# Designing a minibinder against a TetR family regulator

The target was a TetR family transcriptional regulator from Bacillota.

Target sequence: MTLNEKVTMKDLLSEGLYILMQQKPFEKITIKQICDKTGVIRGTFYNHFMDKYEALEYLIHRMFYKGIEHESNPQIIKHIFQTVSDDRDFFKSCYRITGQNGFEDLMSNVFKEIFRNVFSYLDVSRLDSRFTVDFLVDYYANDLLYFLKYWISRNFEPDVETYYAKIDILFKNSIKELNIRYMDKS

Starting binder sequence: EKDKLFKFSPKEQKKMQSQINDFLDKMEEGTVEDEDGNLLDPEEAEAEFIIFFFSLIYSLLFYDLD

This is the structural model for those sequences.
Amino acid sequence: MTLNEKVTMKDLLSEGLYILMQQKPFEKITIKQICDKTGVIRGTFYNHFMDKYEALEYLIHRMFYKGIEHESNPQIIKHIFQTVSDDRDFFKSCYRITGQNGFEDLMSNVFKEIFRNVFSYLDVSRLDSRFTVDFLVDYYANDLLYFLKYWISRNFEPDVETYYAKIDILFKNSIKELNIRYMDKS
Amino acid sequence: EKDKLFKFSPKEQKKMQSQINDFLDKMEEGTVEDEDGNLLDPEEAEAEFIIFFFSLIYSLLFYDLD
Repeated sequence: MTLNEKVTMKDLLSEGLYILMQQKPFEKITIKQICDKTGVIRGTFYNHFMDKYEALEYLIHRMFYKGIEHESNPQIIKHIFQTVSDDRDFFKSCYRITGQNGFEDLMSNVFKEIFRNVFSYLDVSRLDSRFTVDFLVDYYANDLLYFLKYWISRNFEPDVETYYAKIDILFKNSIKELNIRYMDKS
Repeated sequence: EKDKLFKFSPKEQKKMQSQINDFLDKMEEGTVEDEDGNLLDPEEAEAEFIIFFFSLIYSLLFYDLD
């Protein structure tokens, strides 16, 4: 965190959660422990988050956003995979969170917010008759979630540069397939 | 809330938005052309727009623009 950047209460609480996750499984972390770590009372936590799952979701979203906020035209997909590769133990611990509000739900929500942000960069309202923003967000978020889950399950093999190149090829070929499909059927 | 989201240059944002709007305007006017200058029918123009739009999204997600 740079000295010139504004640190929010959500940032502080989520950093406290991150530190605790280095020490114990997420399921064993309590709201009291987060508050004790960050020097606030429970009321303060609940002013910002409904529960620790929402705080974890915020933390992960912030991790993907941090580090490229100063770059012009960032490579968003590459950055996501680089972030995971740079903190493998943390994302392994997230991967172990099962059931409702577990890894899949958390990452799905995070990726949807990222893609909503990306698509907010353009006014695409004139496309609603073709593709809604919700459709595009769901499509890209689910694709990314699949690729991430697969890579973590393979113990982060191959290395991040090799894996990203495969994802890049797959997305590029998907566009090529659309071109073939529409031109052949006209 | 205000958050620190991904940022793209205002110049590139304006360029991309203008390209989208210009393409859609031409489709509404029936003036979309192929590489040889031939007018495309509405179905052909729609297909070209889909390819253009997803190519733009790909560039946004995987490569620096411009």

All structures and changes in binding described here were computed, and none was measured.

## Mutant 1

Phe6Val + Tyr58Phe was predicted to bind better than the starting design. In the binder's N-terminal loop, Val6 gave up target Tyr65, Ile68 and Pro74 but kept Ile76, Ile114 and a backbone hydrogen bond to Asn117. In helix 2, Tyr58 had hydrogen-bonded to target Asp168, whereas Phe58 settled among Phe115, Tyr140, Phe171 and Ile175. These nonpolar surroundings plausibly suited a ring without a hydroxyl, although the pose also shifted. This mutant became the template, the best design so far and the basis for further replacements.

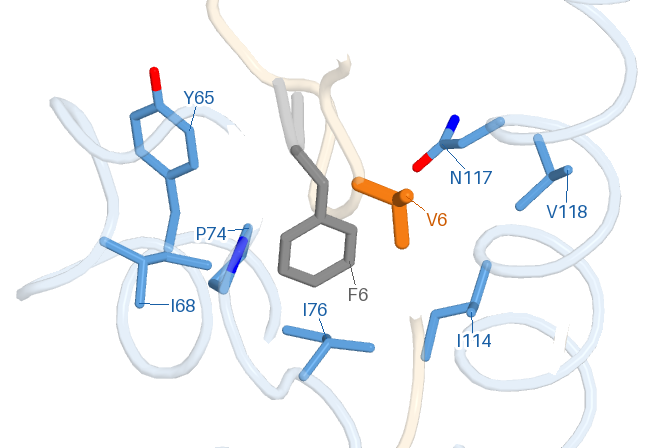
Phe6Val, with the old side chain gray, the new one orange, and target residues including Ile76, Ile114 and Asn117 blue. In every panel, a dashed line is a polar contact in that particular model; only those that persist from model to model count as bonds in the text.

## Mutant 2

Phe49Gln + Ile50Asn scored far below the template. These helix 2 residues had rested against target Leu127 and Ile180, respectively. The mutant could not be placed reliably, perhaps because polar amides were poor substitutes for hydrophobic side chains there.

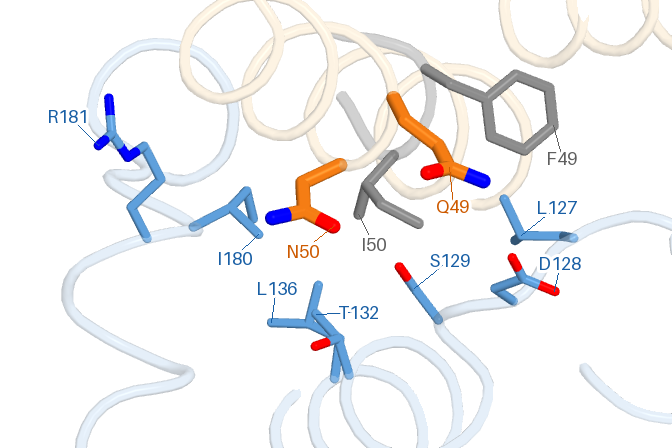
Phe49Gln + Ile50Asn laid onto the template's pose, near target Leu127 and Ile180.

## Mutant 3

Leu5Ser + Leu61Phe was much less likely to bind, by the model. The binder's loop residue Leu5 had nestled among target His61, Phe64, Tyr65, Ile76 and Ile114, while Leu61 in helix 2 met Ile76, Ile114 and Phe115. No dependable pose emerged. Serine may have left a gap, or phenylalanine may have fitted the leucine site badly.

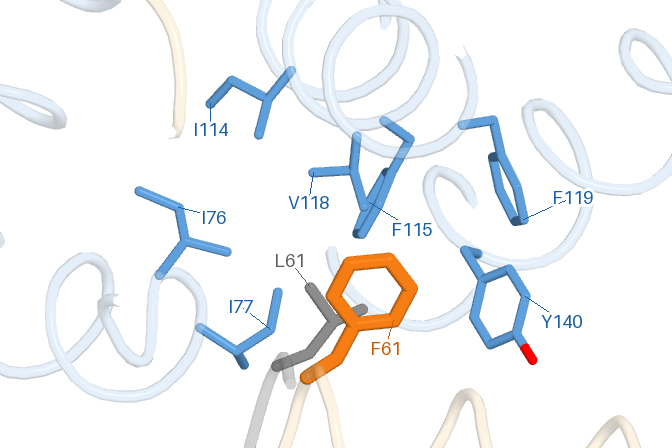
Leu61Phe near target Ile76, Ile114 and Phe115.

## Mutant 4

Gln13Met + Leu61Tyr was predicted to destabilize the complex. In helix 1, Met13 exchanged a hydrogen bond to the backbone of target Tyr121 for nonpolar contacts with Pro74, Val118 and Leu122. Tyr61 left target Ile76 and Ile114, reaching Leu144 and Phe147 and hydrogen-bonding to Asp143 and the Tyr140 backbone. The binder adopted a different pose, suggesting that the original arrangement did not readily accommodate a ring at position 61.

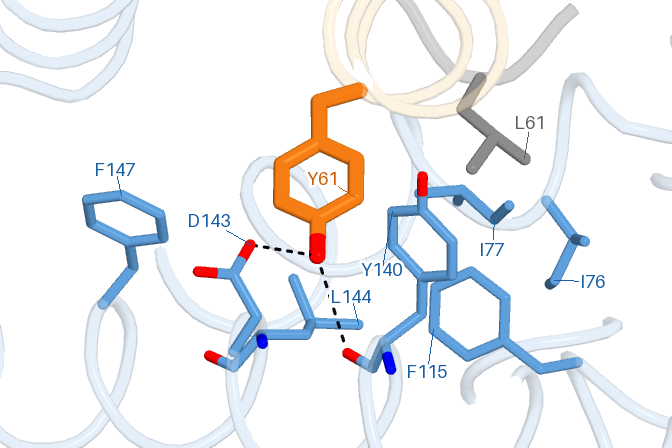
Leu61Tyr with target Phe115, Tyr140, Asp143, Leu144 and Phe147.

## Mutant 5

Leu24Phe + Tyr63Ser scored above the template. Leu24 in helix 1 had touched only target Arg126, but Phe24 also covered Val124 and Leu127. In the binder's C-terminal loop, Tyr63 had leaned on target Gln75, which Ser63 only grazed. Broader coverage of the target loop by the ring was a plausible source of the gain, though neither replacement was tested alone. Both were carried forward.

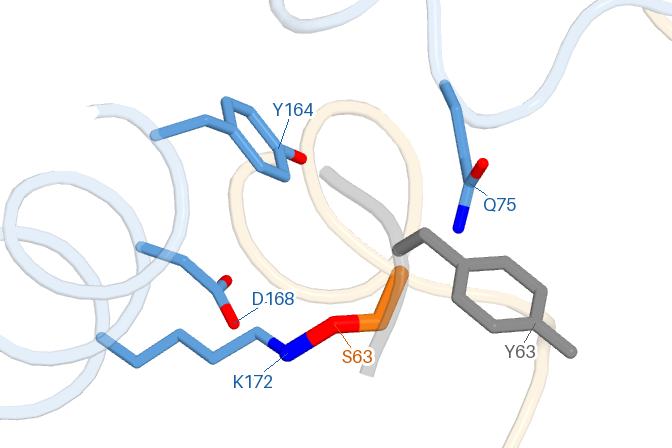
Tyr63Ser near target Gln75, Tyr164, Asp168 and Lys172.

## Mutant 6

Phe8Ile + Phe62His was predicted to bind worse. Binder Ile8 retained the loop's contacts with target Val118 and Tyr121. At the end of helix 2, Phe62 had lain against target Ile77, Tyr164, Ile167, Asp168 and Phe171. Of these, His62 kept only Tyr164, forming hydrogen bonds to it and to Gln75. The polar bonds apparently did not repay the lost hydrophobic packing.

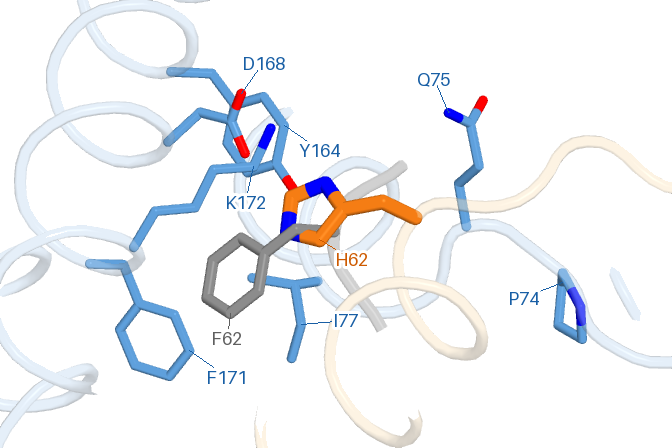
Phe62His among target Gln75, Ile77, Tyr164 and Phe171.

## Mutant 7

The model rated Lys2Met + Gln17Tyr as very harmful. Near the binder's N terminus, Lys2 had sat loosely by target Glu57, His61 and Glu113. Gln17 in helix 1 had hydrogen-bonded to the backbone of target Asp123. The mutant's placement was uncertain, but losing either a positive charge beside acidic residues or that hydrogen bond could have contributed.

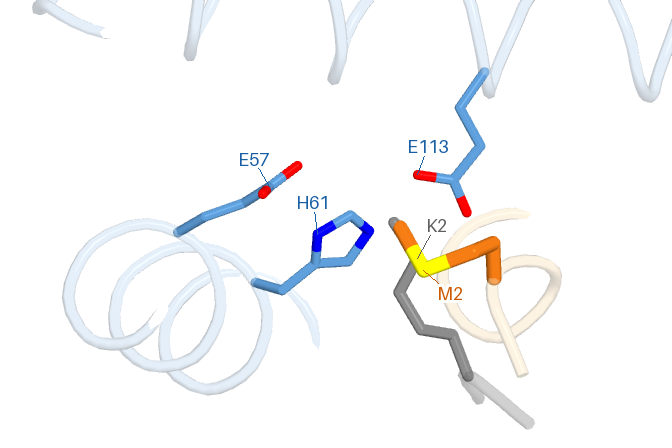
Lys2Met near target Glu57, His61 and Glu113.

## Mutant 8

Lys7Thr + Ile51Ala scored below the template. The binder's Lys7 had hydrogen-bonded to target Tyr65 and the Glu69 backbone, whereas the shorter threonine lay against Tyr121. In helix 2, Ile51 had only brushed target Ile175, and alanine made no lasting contact. Reduced reach at either position may have been costly.

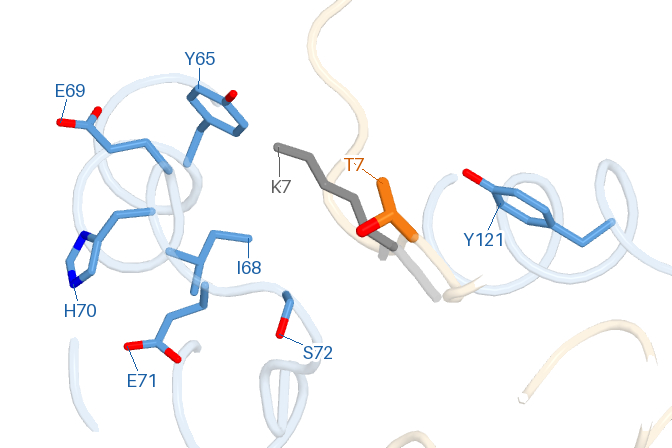
Lys7Thr with target Tyr65, Glu69 and Tyr121.

## Mutant 9

Val6Ile + Phe8Tyr was predicted to destabilize the complex severely. Binder Ile6 kept target Ile76 and the backbone bond to Asn117 and gained one to Tyr121, but it lost Ile114. Tyr8 met target Val118 and Tyr121 as phenylalanine had. Binder Asp3 and Lys4 also lost contacts, hinting at a displaced loop, yet these modest changes did not explain so large a decline.

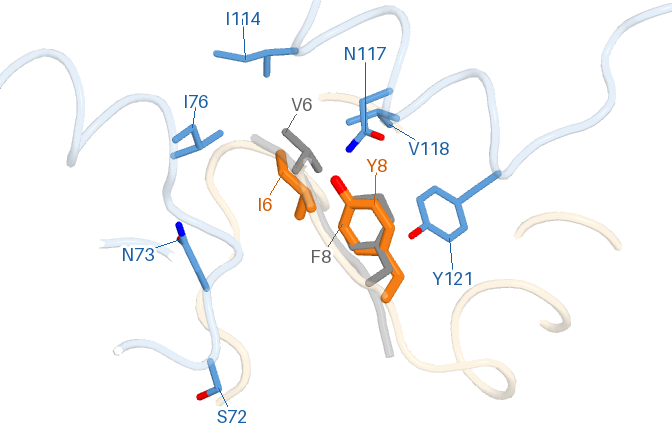
Val6Ile + Phe8Tyr near target Ile76, Ile114, Asn117, Val118 and Tyr121.

## Mutant 10

With Val6Gly + Asn21Arg, predicted binding was far worse. Glycine removed the binder side chain that had met target Ile76 and Ile114, and probably loosened the loop. In helix 1, Asn21 had been at the fringe of target Arg126, where another arginine might be repelled. Without a trustworthy pose, neither explanation could be checked.

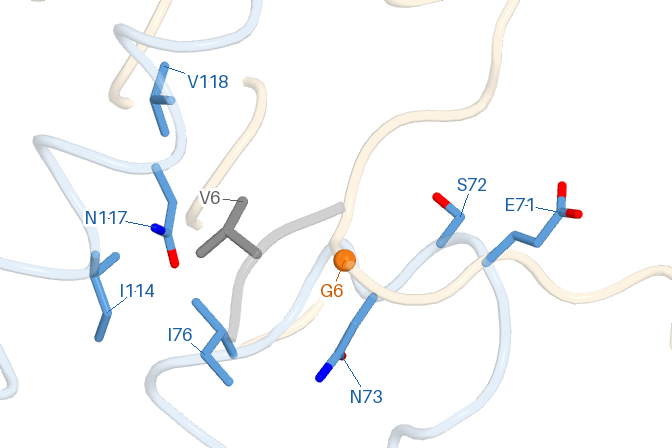
Val6Gly laid onto the template's pose, near target Ile76, Ile114 and Asn117.

## Mutant 11

Leu5Glu + Phe24Ile scored far below the template. Binder Leu5 had contacted target His61, Phe64, Tyr65 and Glu113, so glutamate would have brought a charge against aromatic rings and another acid. Isoleucine removed the binder ring that spanned target Val124, Arg126 and Leu127. Either could have mattered, as the model found no convincing arrangement.

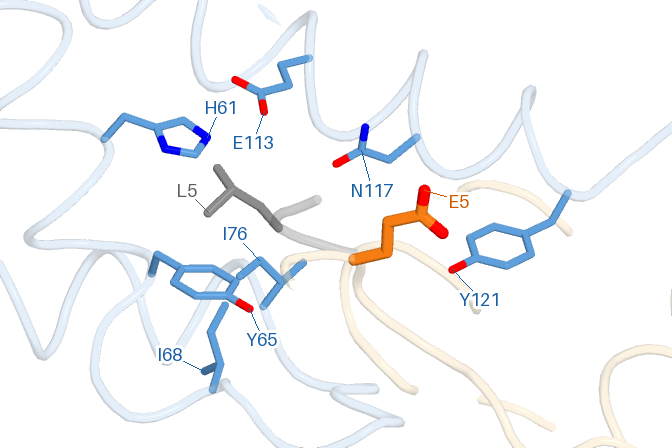
Leu5Glu laid onto the template's pose, near target His61, Tyr65 and Glu113.

## Mutant 12

Leu5Tyr + Phe24Leu was less likely to bind, by the model. Binder Tyr5 traded target Phe64 and Tyr65 for Ile76, Val110 and Ile114, while its neighbor Val6 lost Ile114. Restoring leucine at binder position 24 again left only the contact with target Arg126. The result was consistent with a benefit from Phe24, though tyrosine may also have crowded the N-terminal loop.

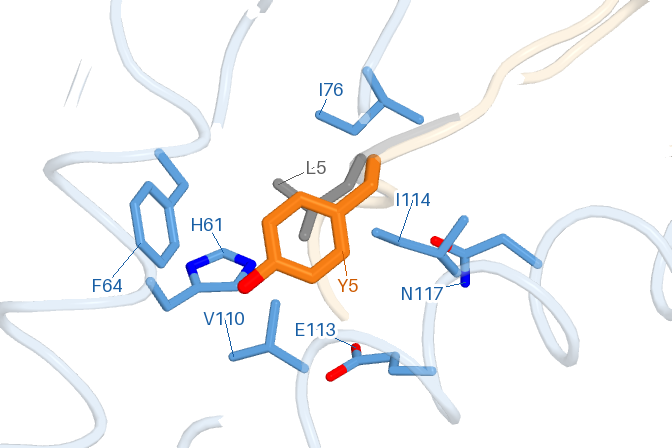
Leu5Tyr among target His61, Ile76, Val110 and Ile114.

## Mutant 13

Glu48Val + Ile51Arg, both in helix 2, was predicted to be harmful. Neither residue at position 48 engaged the target steadily. Arg51 replaced a slight contact with target Ile175 by a salt bridge to Glu177 and a hydrogen bond to the Lys172 backbone. However, binder Leu5 lost its backbone bond to target Asn117, and Val6 lost Ile76. The peripheral gains may not have offset those losses.

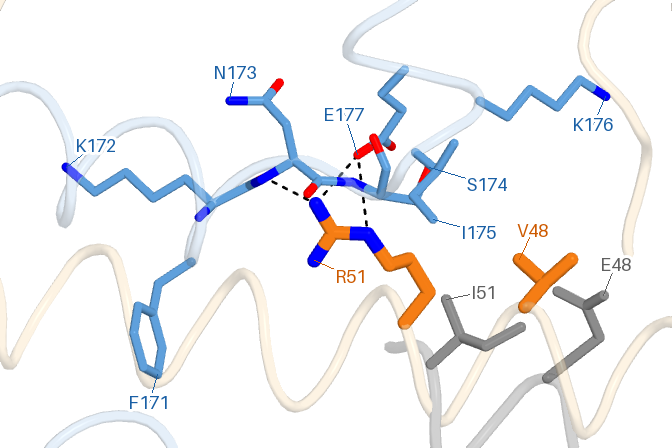
Glu48Val + Ile51Arg, shown with target Lys172, Ile175 and Glu177.

## Mutant 14

The model predicted worse binding for Glu28Tyr + Phe54Tyr. In helix 1, Tyr28 forfeited the salt bridge to target Arg126. In helix 2, Phe54 had rested on target Val133, Leu136, Val137 and Tyr140, but Tyr54 moved toward Tyr139 and Phe171 and hydrogen-bonded to Asp143. The hydroxyl seemed to draw the ring off an aliphatic patch in favor of a polar partner.

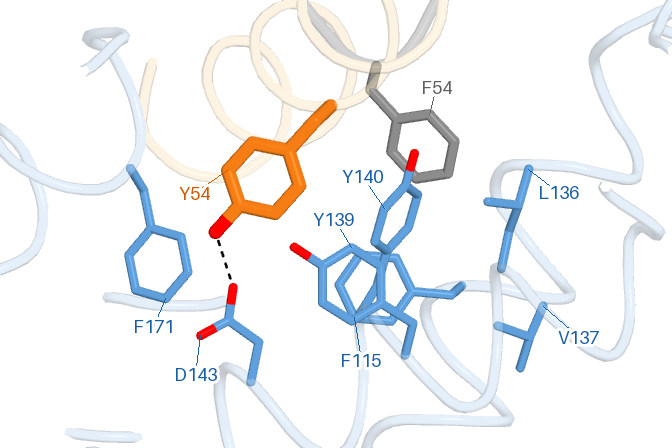
Phe54Tyr with target Leu136, Val137, Tyr140 and Asp143.

## Mutant 15

Lys2Arg + Phe53Leu was predicted to stabilize the complex. Where lysine had made only fleeting contact, binder Arg2 formed salt bridges with target Glu57 and Glu113 and lay against His61. In helix 2, Leu53 preserved the contacts with target Phe119 and Val124. Arginine's broad, charged tip offered the likelier explanation, although the replacements were not separated. This mutant became the template.

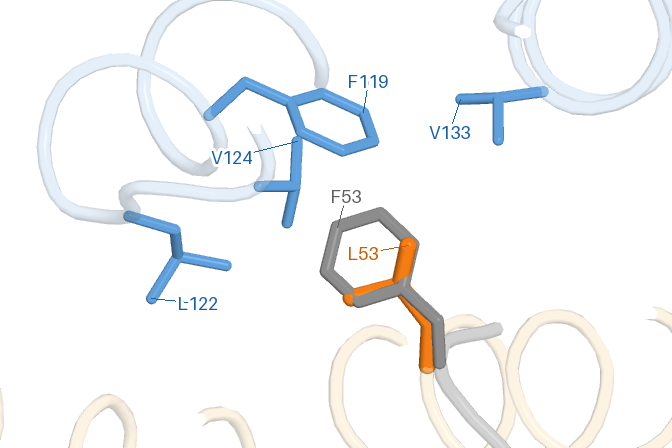
Phe53Leu near target Phe119 and Val124.

## Mutant 16

Phe8Ile + Phe62His, repeated on the new template, again scored below it. Binder Ile8 still met target Val118 and Tyr121. His62 hydrogen-bonded to target Tyr164 but surrendered Ile77, Ile167, Asp168 and Phe171, and binder Val6 lost Ile76 and Asn117. The recurring loss of packing suggested that position 62 needed a nonpolar ring.

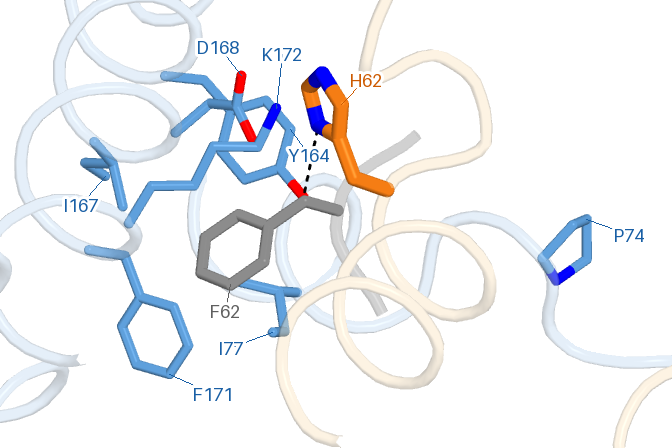
Phe62His among target Ile77, Tyr164, Ile167 and Phe171.

## Mutant 17

Lys7Tyr + Leu60Val was predicted to be harmless, scoring about level with the template. Binder Tyr7 exchanged a hydrogen bond to the backbone of target Glu69 for packing against Ile68, and kept a backbone bond to Asn73. Val60 in helix 2, like leucine, only skimmed target Pro74 and Gln75. Binder Arg2 lost its salt bridges, so gains and losses may have canceled. The template was retained.

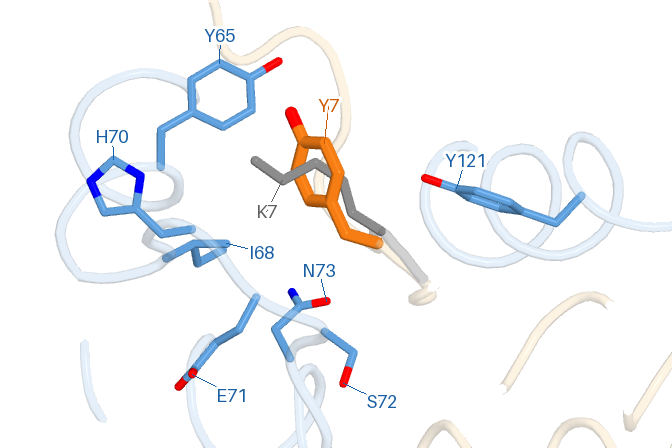
Lys7Tyr near target Ile68 and Asn73.

## The final design

Mutant 15 was the best overall and was predicted to bind far better than the starting design, with a confidently modelled interface. It carried Lys2Arg + Phe6Val + Leu24Phe + Phe53Leu + Tyr58Phe + Tyr63Ser.

Final binder sequence: ERDKLVKFSPKEQKKMQSQINDFFDKMEEGTVEDEDGNLLDPEEAEAEFIIFLFSLIFSLLFSDLD

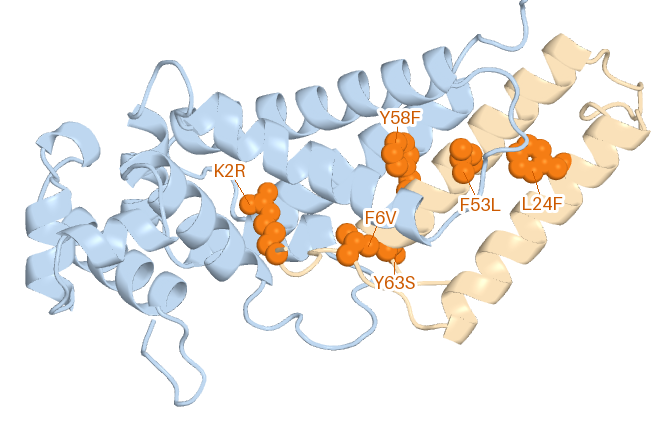
The final complex, with the target pale blue, the binder pale orange and side chains that differ from the start as orange spheres.

## What the predictions favored

Because replacements came in pairs, preferences at single positions remained inferences.

In the binder's N-terminal loop, the predictions favored Arg2 beside target Glu57 and Glu113, and Phe8 against Val118 and Tyr121. They favored the aliphatic Leu5 and Val6 over target Ile76 and Ile114, held by backbone bonds to Asn117. The fit appeared exacting, since even the mutant with isoleucine at position 6 fared badly.

Along helix 1, they favored hydrogen-bonding Gln13 and Gln17 against the target backbone at Tyr121 and Asp123. Aromatic Phe24 covered target Val124 and Leu127, and acidic Asp25 and Glu28 paired with Arg126.

Helix 2 called for a nonpolar face. Phe49 and Ile50 lay at its edge, and leucine sufficed at position 53. Phe54, Phe58 and Phe62 ran along the target surface formed by Leu136, Tyr140, Tyr164 and Phe171, with Leu61 against Ile76 and Phe115.

The predictions argued against polar groups at binder positions 5, 49, 50, 54 and 62, rings at position 61 and glycine at position 6. New hydrogen bonds repeatedly failed to improve the modelled complex when established hydrophobic contacts were lost with them.